# Editing a nanobody against an archaeal hemerythrin domain protein

Target, a hemerythrin domain-containing protein from a Thermoplasmatota archaeon (possibly a single domain): MADEKTSILKIMVKDHHRIEDFIDKVEQSLDDDFESIEKAFNVFEWQLQKHIFAEEKAIFTFYEPEDISSGYKMLPTLTKQHNDILNRLEIMRRTVQRGQTPEKVSEFKKVLMKHRTFEEVEVYPKLQETLSEKQKDQIIEKVKMIL

Starting nanobody (VHH): QVQLVESGGGLVQAGGSLRLSCAASGRTFSIRDMGWFRQAPGKEREIVGAIRWSDGSTYYADSVRGRVTISRDYAQNTVYLQMNSLKPEDTAVYYCAASWLNNPDLEPDPIFYEYWGQGTQVTVSS

Predicted starting complex, target first:
Amino acid sequence: MADEKTSILKIMVKDHHRIEDFIDKVEQSLDDDFESIEKAFNVFEWQLQKHIFAEEKAIFTFYEPEDISSGYKMLPTLTKQHNDILNRLEIMRRTVQRGQTPEKVSEFKKVLMKHRTFEEVEVYPKLQETLSEKQKDQIIEKVKMIL
Amino acid sequence: QVQLVESGGGLVQAGGSLRLSCAASGRTFSIRDMGWFRQAPGKEREIVGAIRWSDGSTYYADSVRGRVTISRDYAQNTVYLQMNSLKPEDTAVYYCAASWLNNPDLEPDPIFYEYWGQGTQVTVSS
């Protein structure tokens, strides 16, 4: 059986790489016709929203208010970063809905990469250290159901 | 952020009809899909059907095939579930649910719905 600590981190890092591939495709499509741009954006949007949804519903629900481990103190920061990302994504969605090319894709990619690095270096390792084996099993099961 | 309130449940005789309503309030601009789910005692929550808010396309579970219709009132942020030819096995608590995810397909799995109503009881007597 795979190491559960490694499995959570491995699953989420793999999904981060997939999302990077999808935003790269959006960036590459910007000189193409609108149908190509829209298709690439719709795929990227779905995958990014699903990833954030999995984090918030399957992973972050195990942060408790009285848990003062370093993982707990990260939750307000993570929520703020997710809100910023989702707001930026919504602006792009509205632009695409108007039949227009999304703007600031390169800037958005930098924001995503910084957020991913924070999660991979600071957040996921601390969660694996502090969560029980039962909690890790519950997270893995729920993440696999979403992703 | 989004509140959902079901109404229209109650006791009905087999073969009868019932119309459920679900009013959405709060940050309703974020809603992409709405679904109706049901849960009978001792059973898992299952989809009845769903509707895509933007284009009105619908999905229905096989168990209710031809007996239900989901519709929307875009101006009032309300979705309806019309149920006809009701059977005792349709007895359940019915839940309205909403998702903010831009899923390419209407999703039957309740895990993808973030917002849920309190539920309304439907009882079909034989």

The site lay on the target's helices, where hydrophobic W46, F53, M145 and I146 sat among polar E45, Q49, K50, K57 and R93. The nanobody engaged it mainly through CDR3. All structures and outcomes were computed, and none was confirmed by experiment. Each round edited the best design so far, the incumbent. Numbering is sequential along each chain, rather than by an antibody scheme.

## Round 1: positions 32 and 112

Against the target, R to S at position 32 with F to Y at position 112 made for a better predicted binder. In CDR1, R32 had formed a salt bridge with target E90, whereas S32 made no stable contact. In CDR3, Y112 kept the phenylalanine's contacts with target W46, K50 and I146, added F53, and hydrogen-bonded to the I146 backbone. The salt bridge appeared dispensable, although neither edit could be credited alone. Both were carried forward.

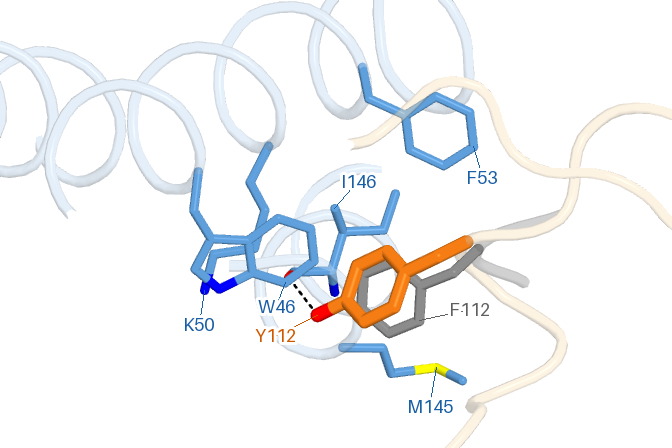
F to Y at position 112 near target W46, K50, F53 and I146, with the old side chain gray, the new one orange and target residues blue. The close-ups each come from a single predicted structure, whose polar contacts are dashed; the text counts only contacts that most of the models share.

## Round 2: position 111

The variant with I to Y at position 111 was predicted to bind less strongly than the incumbent. I111, in CDR3, had rested against target M145 and I146. Tyrosine kept both, reached F53 and K57, and gained a backbone hydrogen bond to K57. Binder F29 and W100 also gained contacts. However, neighbouring Y112 lost target W46, K50 and its hydrogen bond to I146, suggesting that the larger ring shifted the loop out of a better arrangement. I111 was retained.

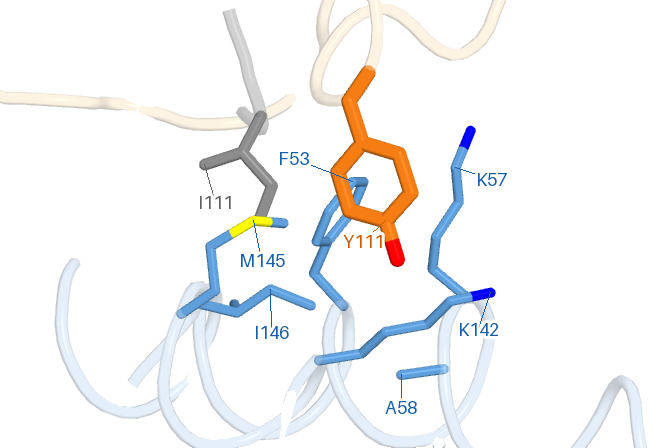
I to Y at position 111, beside target F53, K57, M145 and I146.

## Round 3: position 102

N to R at position 102 was flagged as probably tighter than the incumbent. This CDR3 asparagine had touched target E45, Q49 and R93, hydrogen-bonding to Q49 through both side chain and backbone. Arginine kept the backbone bond and the E45 and R93 contacts, but lost the side-chain bond and brought a positive charge near R93. Those contacts did not explain the gain. Attraction to acidic E45 was plausible, though no salt bridge was seen. R102 joined the incumbent.

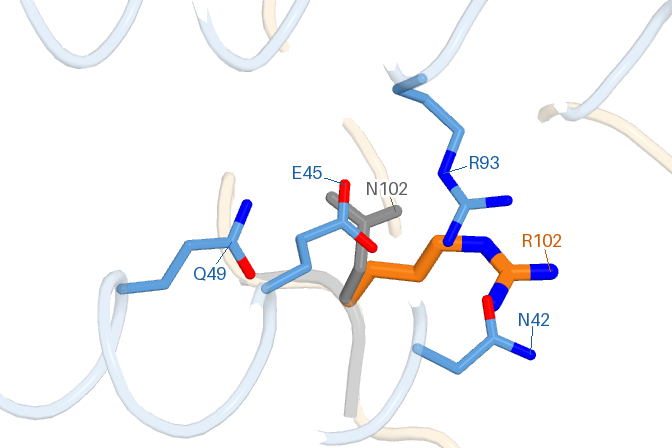
N to R at position 102, among target E45, Q49 and R93.

## Round 4: position 102

Introducing R to D at position 102 sharply lowered predicted binding. Arginine had lain against target E45 and R93, and the aspartate variant could not be placed reliably on the target. An acid might have been expected to pair with R93, but repulsion from E45 or the shorter reach may have mattered more. R102 stayed.

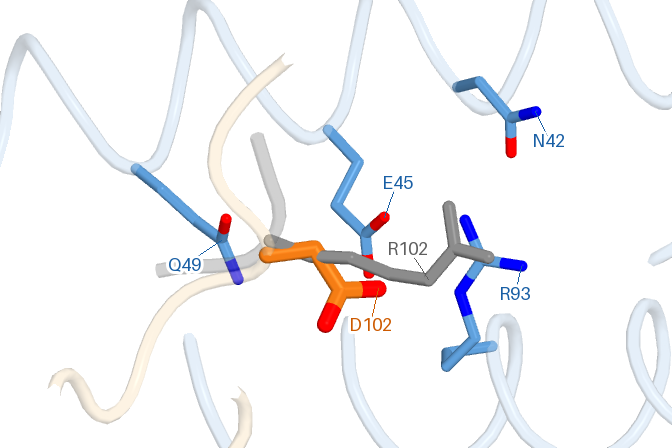
R to D at position 102, laid onto the earlier pose near target E45, Q49 and R93.

## Round 5: positions 103 and 114

Together, N to V at position 103 and E to W at position 114 made for a worse predicted binder. Within CDR3, N103 had leaned on target W46, which valine only grazed. E114 had only brushed target F53 and K57, whereas tryptophan lay against both and E56. Binder I111 and Y113 gained backbone hydrogen bonds to K57, but binder L101, R102 and Y112 lost target K50, E45 and F53, respectively. As in round 2, a closer hold on K57 seemed to cost contacts elsewhere. The edits could not be separated, and neither was kept.

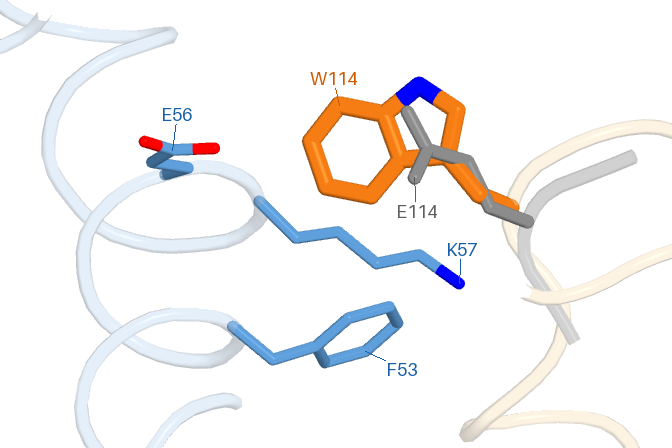
E to W at position 114, beside target F53, E56 and K57.

## Round 6: position 112

The variant with Y to F at position 112 was expected to bind about as strongly as the incumbent. Phenylalanine kept the contacts with target W46, K50, F53 and I146, losing only the hydrogen bond to the I146 backbone. The hydroxyl therefore seemed to add little. This hinted that serine 32 mattered in round 1, although it was never tested alone. Y112 remained.

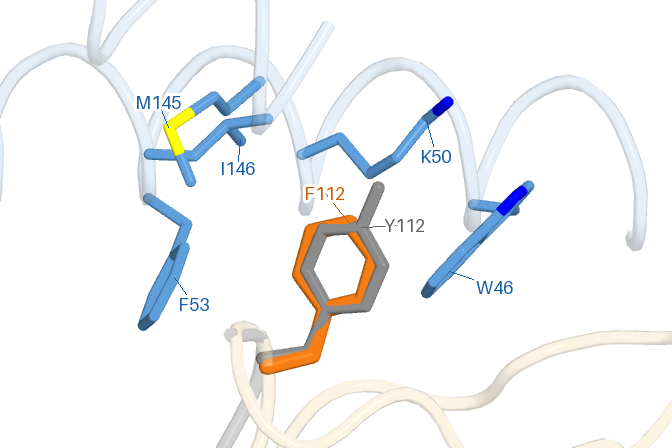
Y to F at position 112, among target W46, K50, F53 and I146.

## Round 7: position 112

Y to V at position 112 was flagged as probably indistinguishable from the incumbent. Valine still touched target W46 and K50 but gave up F53, I146 and the hydrogen bond, while binder P104 picked up target N42. A small hydrophobic side chain covering W46 and K50 apparently sufficed. The incumbent was unchanged.

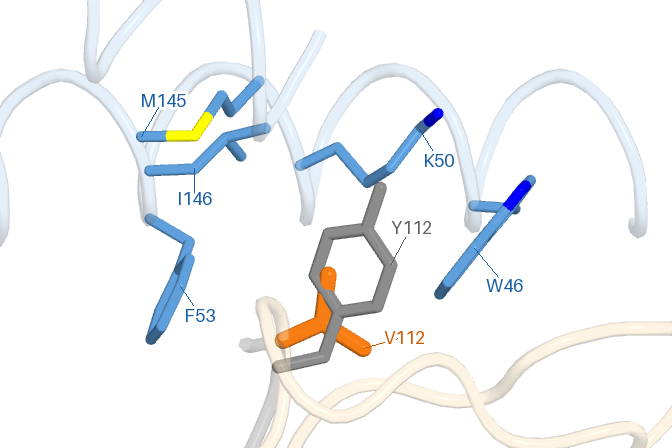
Y to V at position 112, shown with target W46, K50, F53 and I146.

## Round 8: position 104

Introducing P to L at position 104 greatly lowered predicted binding. The CDR3 proline had sat against target W46, whereas leucine touched N42 instead. Proline both fits well against aromatic rings and restrains the backbone, so the loss may have reflected packing, loop shape or both. P104 was retained.

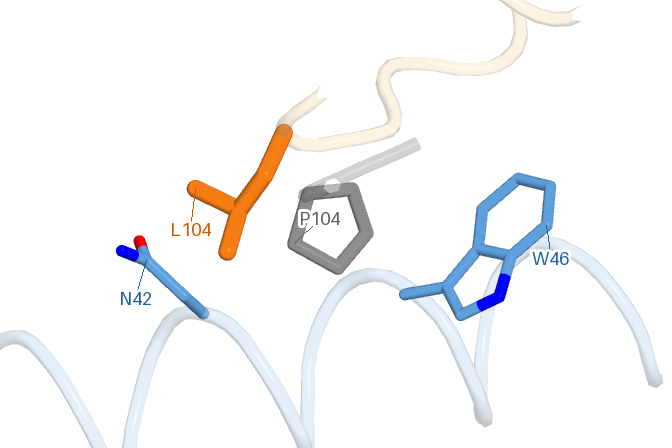
P to L at position 104, near target N42 and W46.

## Round 9: position 104

P to A at position 104 made for a much worse predicted binder. Where proline had met target W46, the alanine variant yielded no dependable complex. With both a larger and a smaller replacement faring badly, proline's ring seemed more important than side-chain size. The edit was dropped.

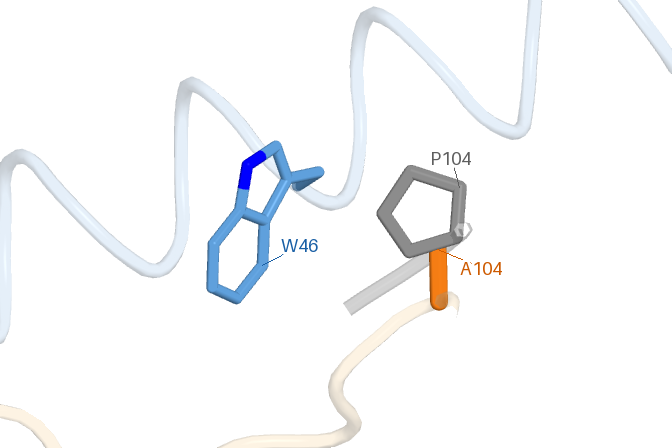
P to A at position 104, beside target W46.

## Round 10: positions 101 and 102

The variant combining L to F at position 101 and R to K at position 102 was predicted to bind far less strongly than the incumbent. L101, in CDR3, had nestled among target W46, Q49, K50 and F53, with R102 against E45 and R93. The variant's placement was uncertain. Phenylalanine may have crowded its pocket, or lysine may have failed to replace arginine despite sharing its charge. Neither edit was kept.

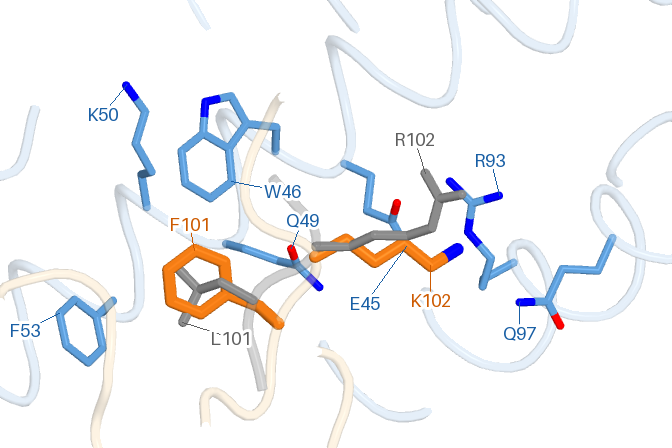
L to F at position 101 and R to K at position 102, laid onto the earlier pose near target E45, W46, F53 and R93.

## Round 11: positions 101 and 103

L to I at position 101 with N to Y at position 103 was flagged as probably far looser than the incumbent. Both original residues had touched target W46, and no reliable binding geometry emerged for the variant. Isoleucine moved the side-chain branch nearer the backbone and tyrosine added considerable bulk, but this round alone could not assign the loss. Both edits were discarded.

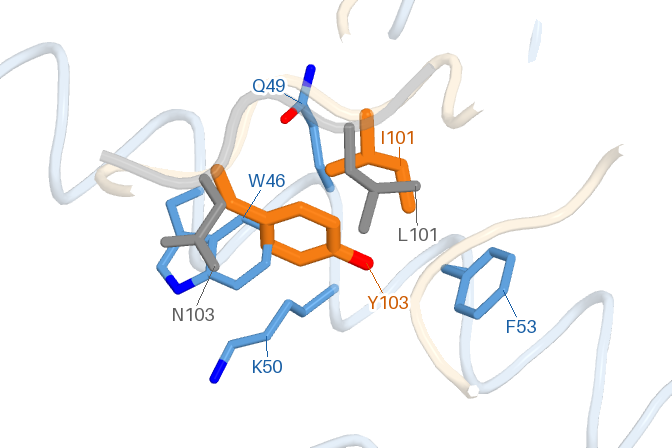
L to I at position 101 and N to Y at position 103, laid onto the earlier pose near target W46, Q49, K50 and F53.

## Round 12: positions 101 and 112

Introducing L to I at position 101 and Y to L at position 112 left predicted binding essentially intact. I101 kept target W46, Q49 and F53 but lost K50. L112 kept W46, K50 and F53 but lost I146 and the hydrogen bond. Aliphatic side chains thus seemed adequate at both positions, which made tyrosine 103 the likelier cause of the loss in round 11. The incumbent stood.

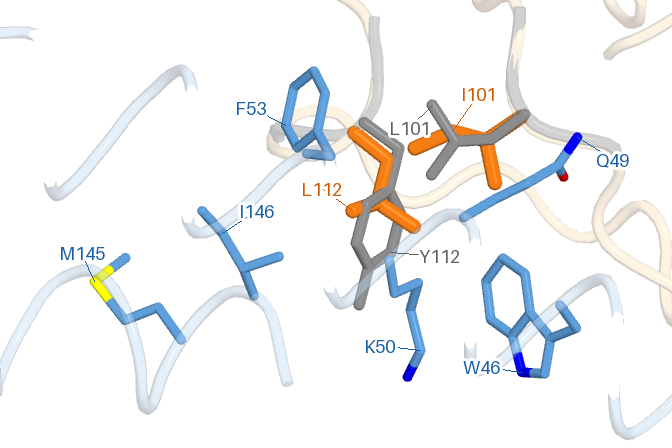
L to I at position 101 and Y to L at position 112, among target W46, Q49, K50 and F53.

## Round 13: positions 101 and 104

L to Y at position 101 with P to W at position 104 made for a far worse predicted binder. Two compact residues touching target W46 became large aromatics, and the variant had no trustworthy pose. Crowding was plausible, but losing proline had been costly by itself, so the effect of tyrosine remained unresolved. Neither edit was carried forward.

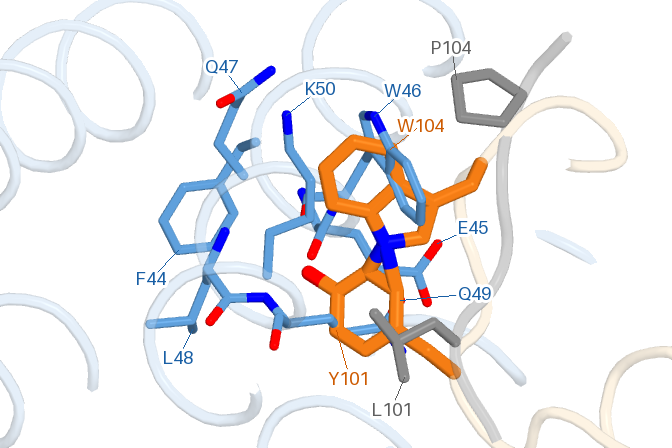
L to Y at position 101 and P to W at position 104, laid onto the earlier pose near target W46, Q49 and K50.

## Round 14: positions 101 and 112

The variant with L to F at position 101 and Y to F at position 112 was expected to bind much less strongly than the incumbent. Both positions had contacted target W46, K50 and F53, and the new complex could not be modelled with confidence. Because F112 alone had been neutral, the result pointed to F101, whose ring was probably too large for leucine's space. That could also have explained round 10, leaving lysine 102 unjudged. The incumbent was retained.

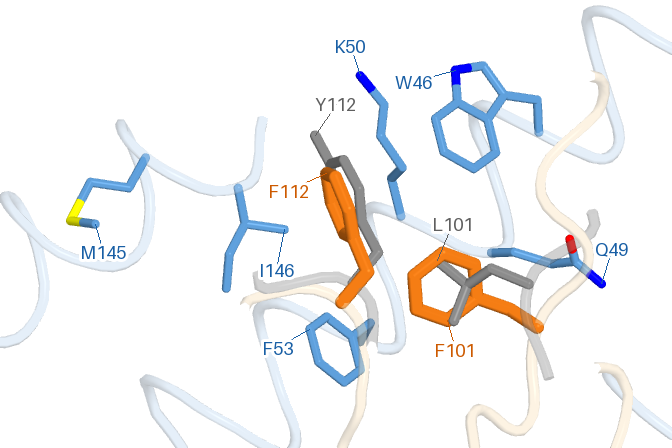
L to F at position 101 and Y to F at position 112, near target W46, Q49, K50 and F53.

## Round 15: position 102

R to E at position 102 was flagged as probably much looser than the incumbent. Arginine's contacts with target E45, Q49 and R93 gave way to an uncertain placement. Glutamate reaches further than aspartate yet fared similarly, suggesting that negative charge, perhaps near E45, was the shared problem. R102 stayed.

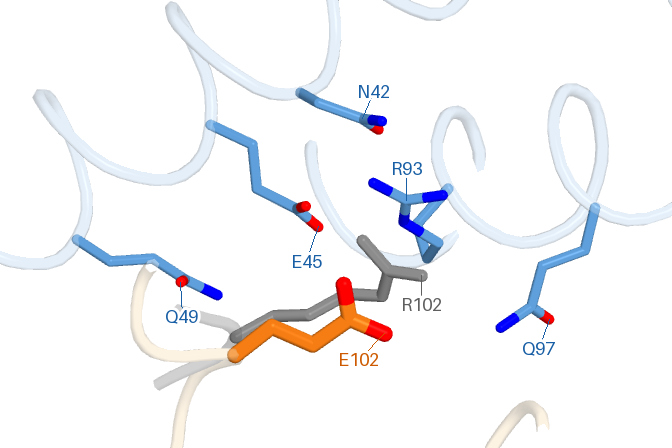
R to E at position 102, laid onto the earlier pose near target E45, Q49 and R93.

## What the target wants from a binder

The best design, from round 3: QVQLVESGGGLVQAGGSLRLSCAASGRTFSISDMGWFRQAPGKEREIVGAIRWSDGSTYYADSVRGRVTISRDYAQNTVYLQMNSLKPEDTAVYYCAASWLRNPDLEPDPIYYEYWGQGTQVTVSS

It carried R to S at position 32, N to R at position 102 and F to Y at position 112. It was predicted to bind far better than the start, with a confidently modelled interface.

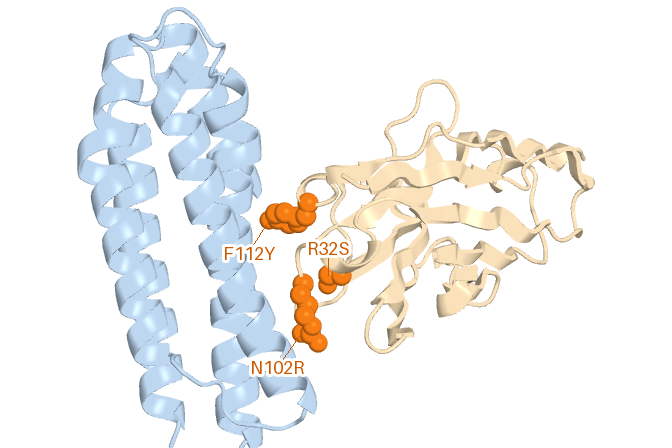
The final complex, with the target pale blue, the binder pale orange and side chains differing from the start as orange spheres.

The predictions favored a CDR3 fitted closely around target W46 and F53. Binder position 101 suited leucine or isoleucine, position 102 did best with arginine, and position 104 favored proline. N103 and I111 were best left in place, while W100, against target Q49, F53 and L86, was never varied. Position 112 was permissive, accepting tyrosine, phenylalanine, valine and, alongside I101, leucine.

The predictions disfavored acids at 102, replacing P104, aromatics at 101 and probably 103, and bulky edits that gained target K57 at the expense of established contacts.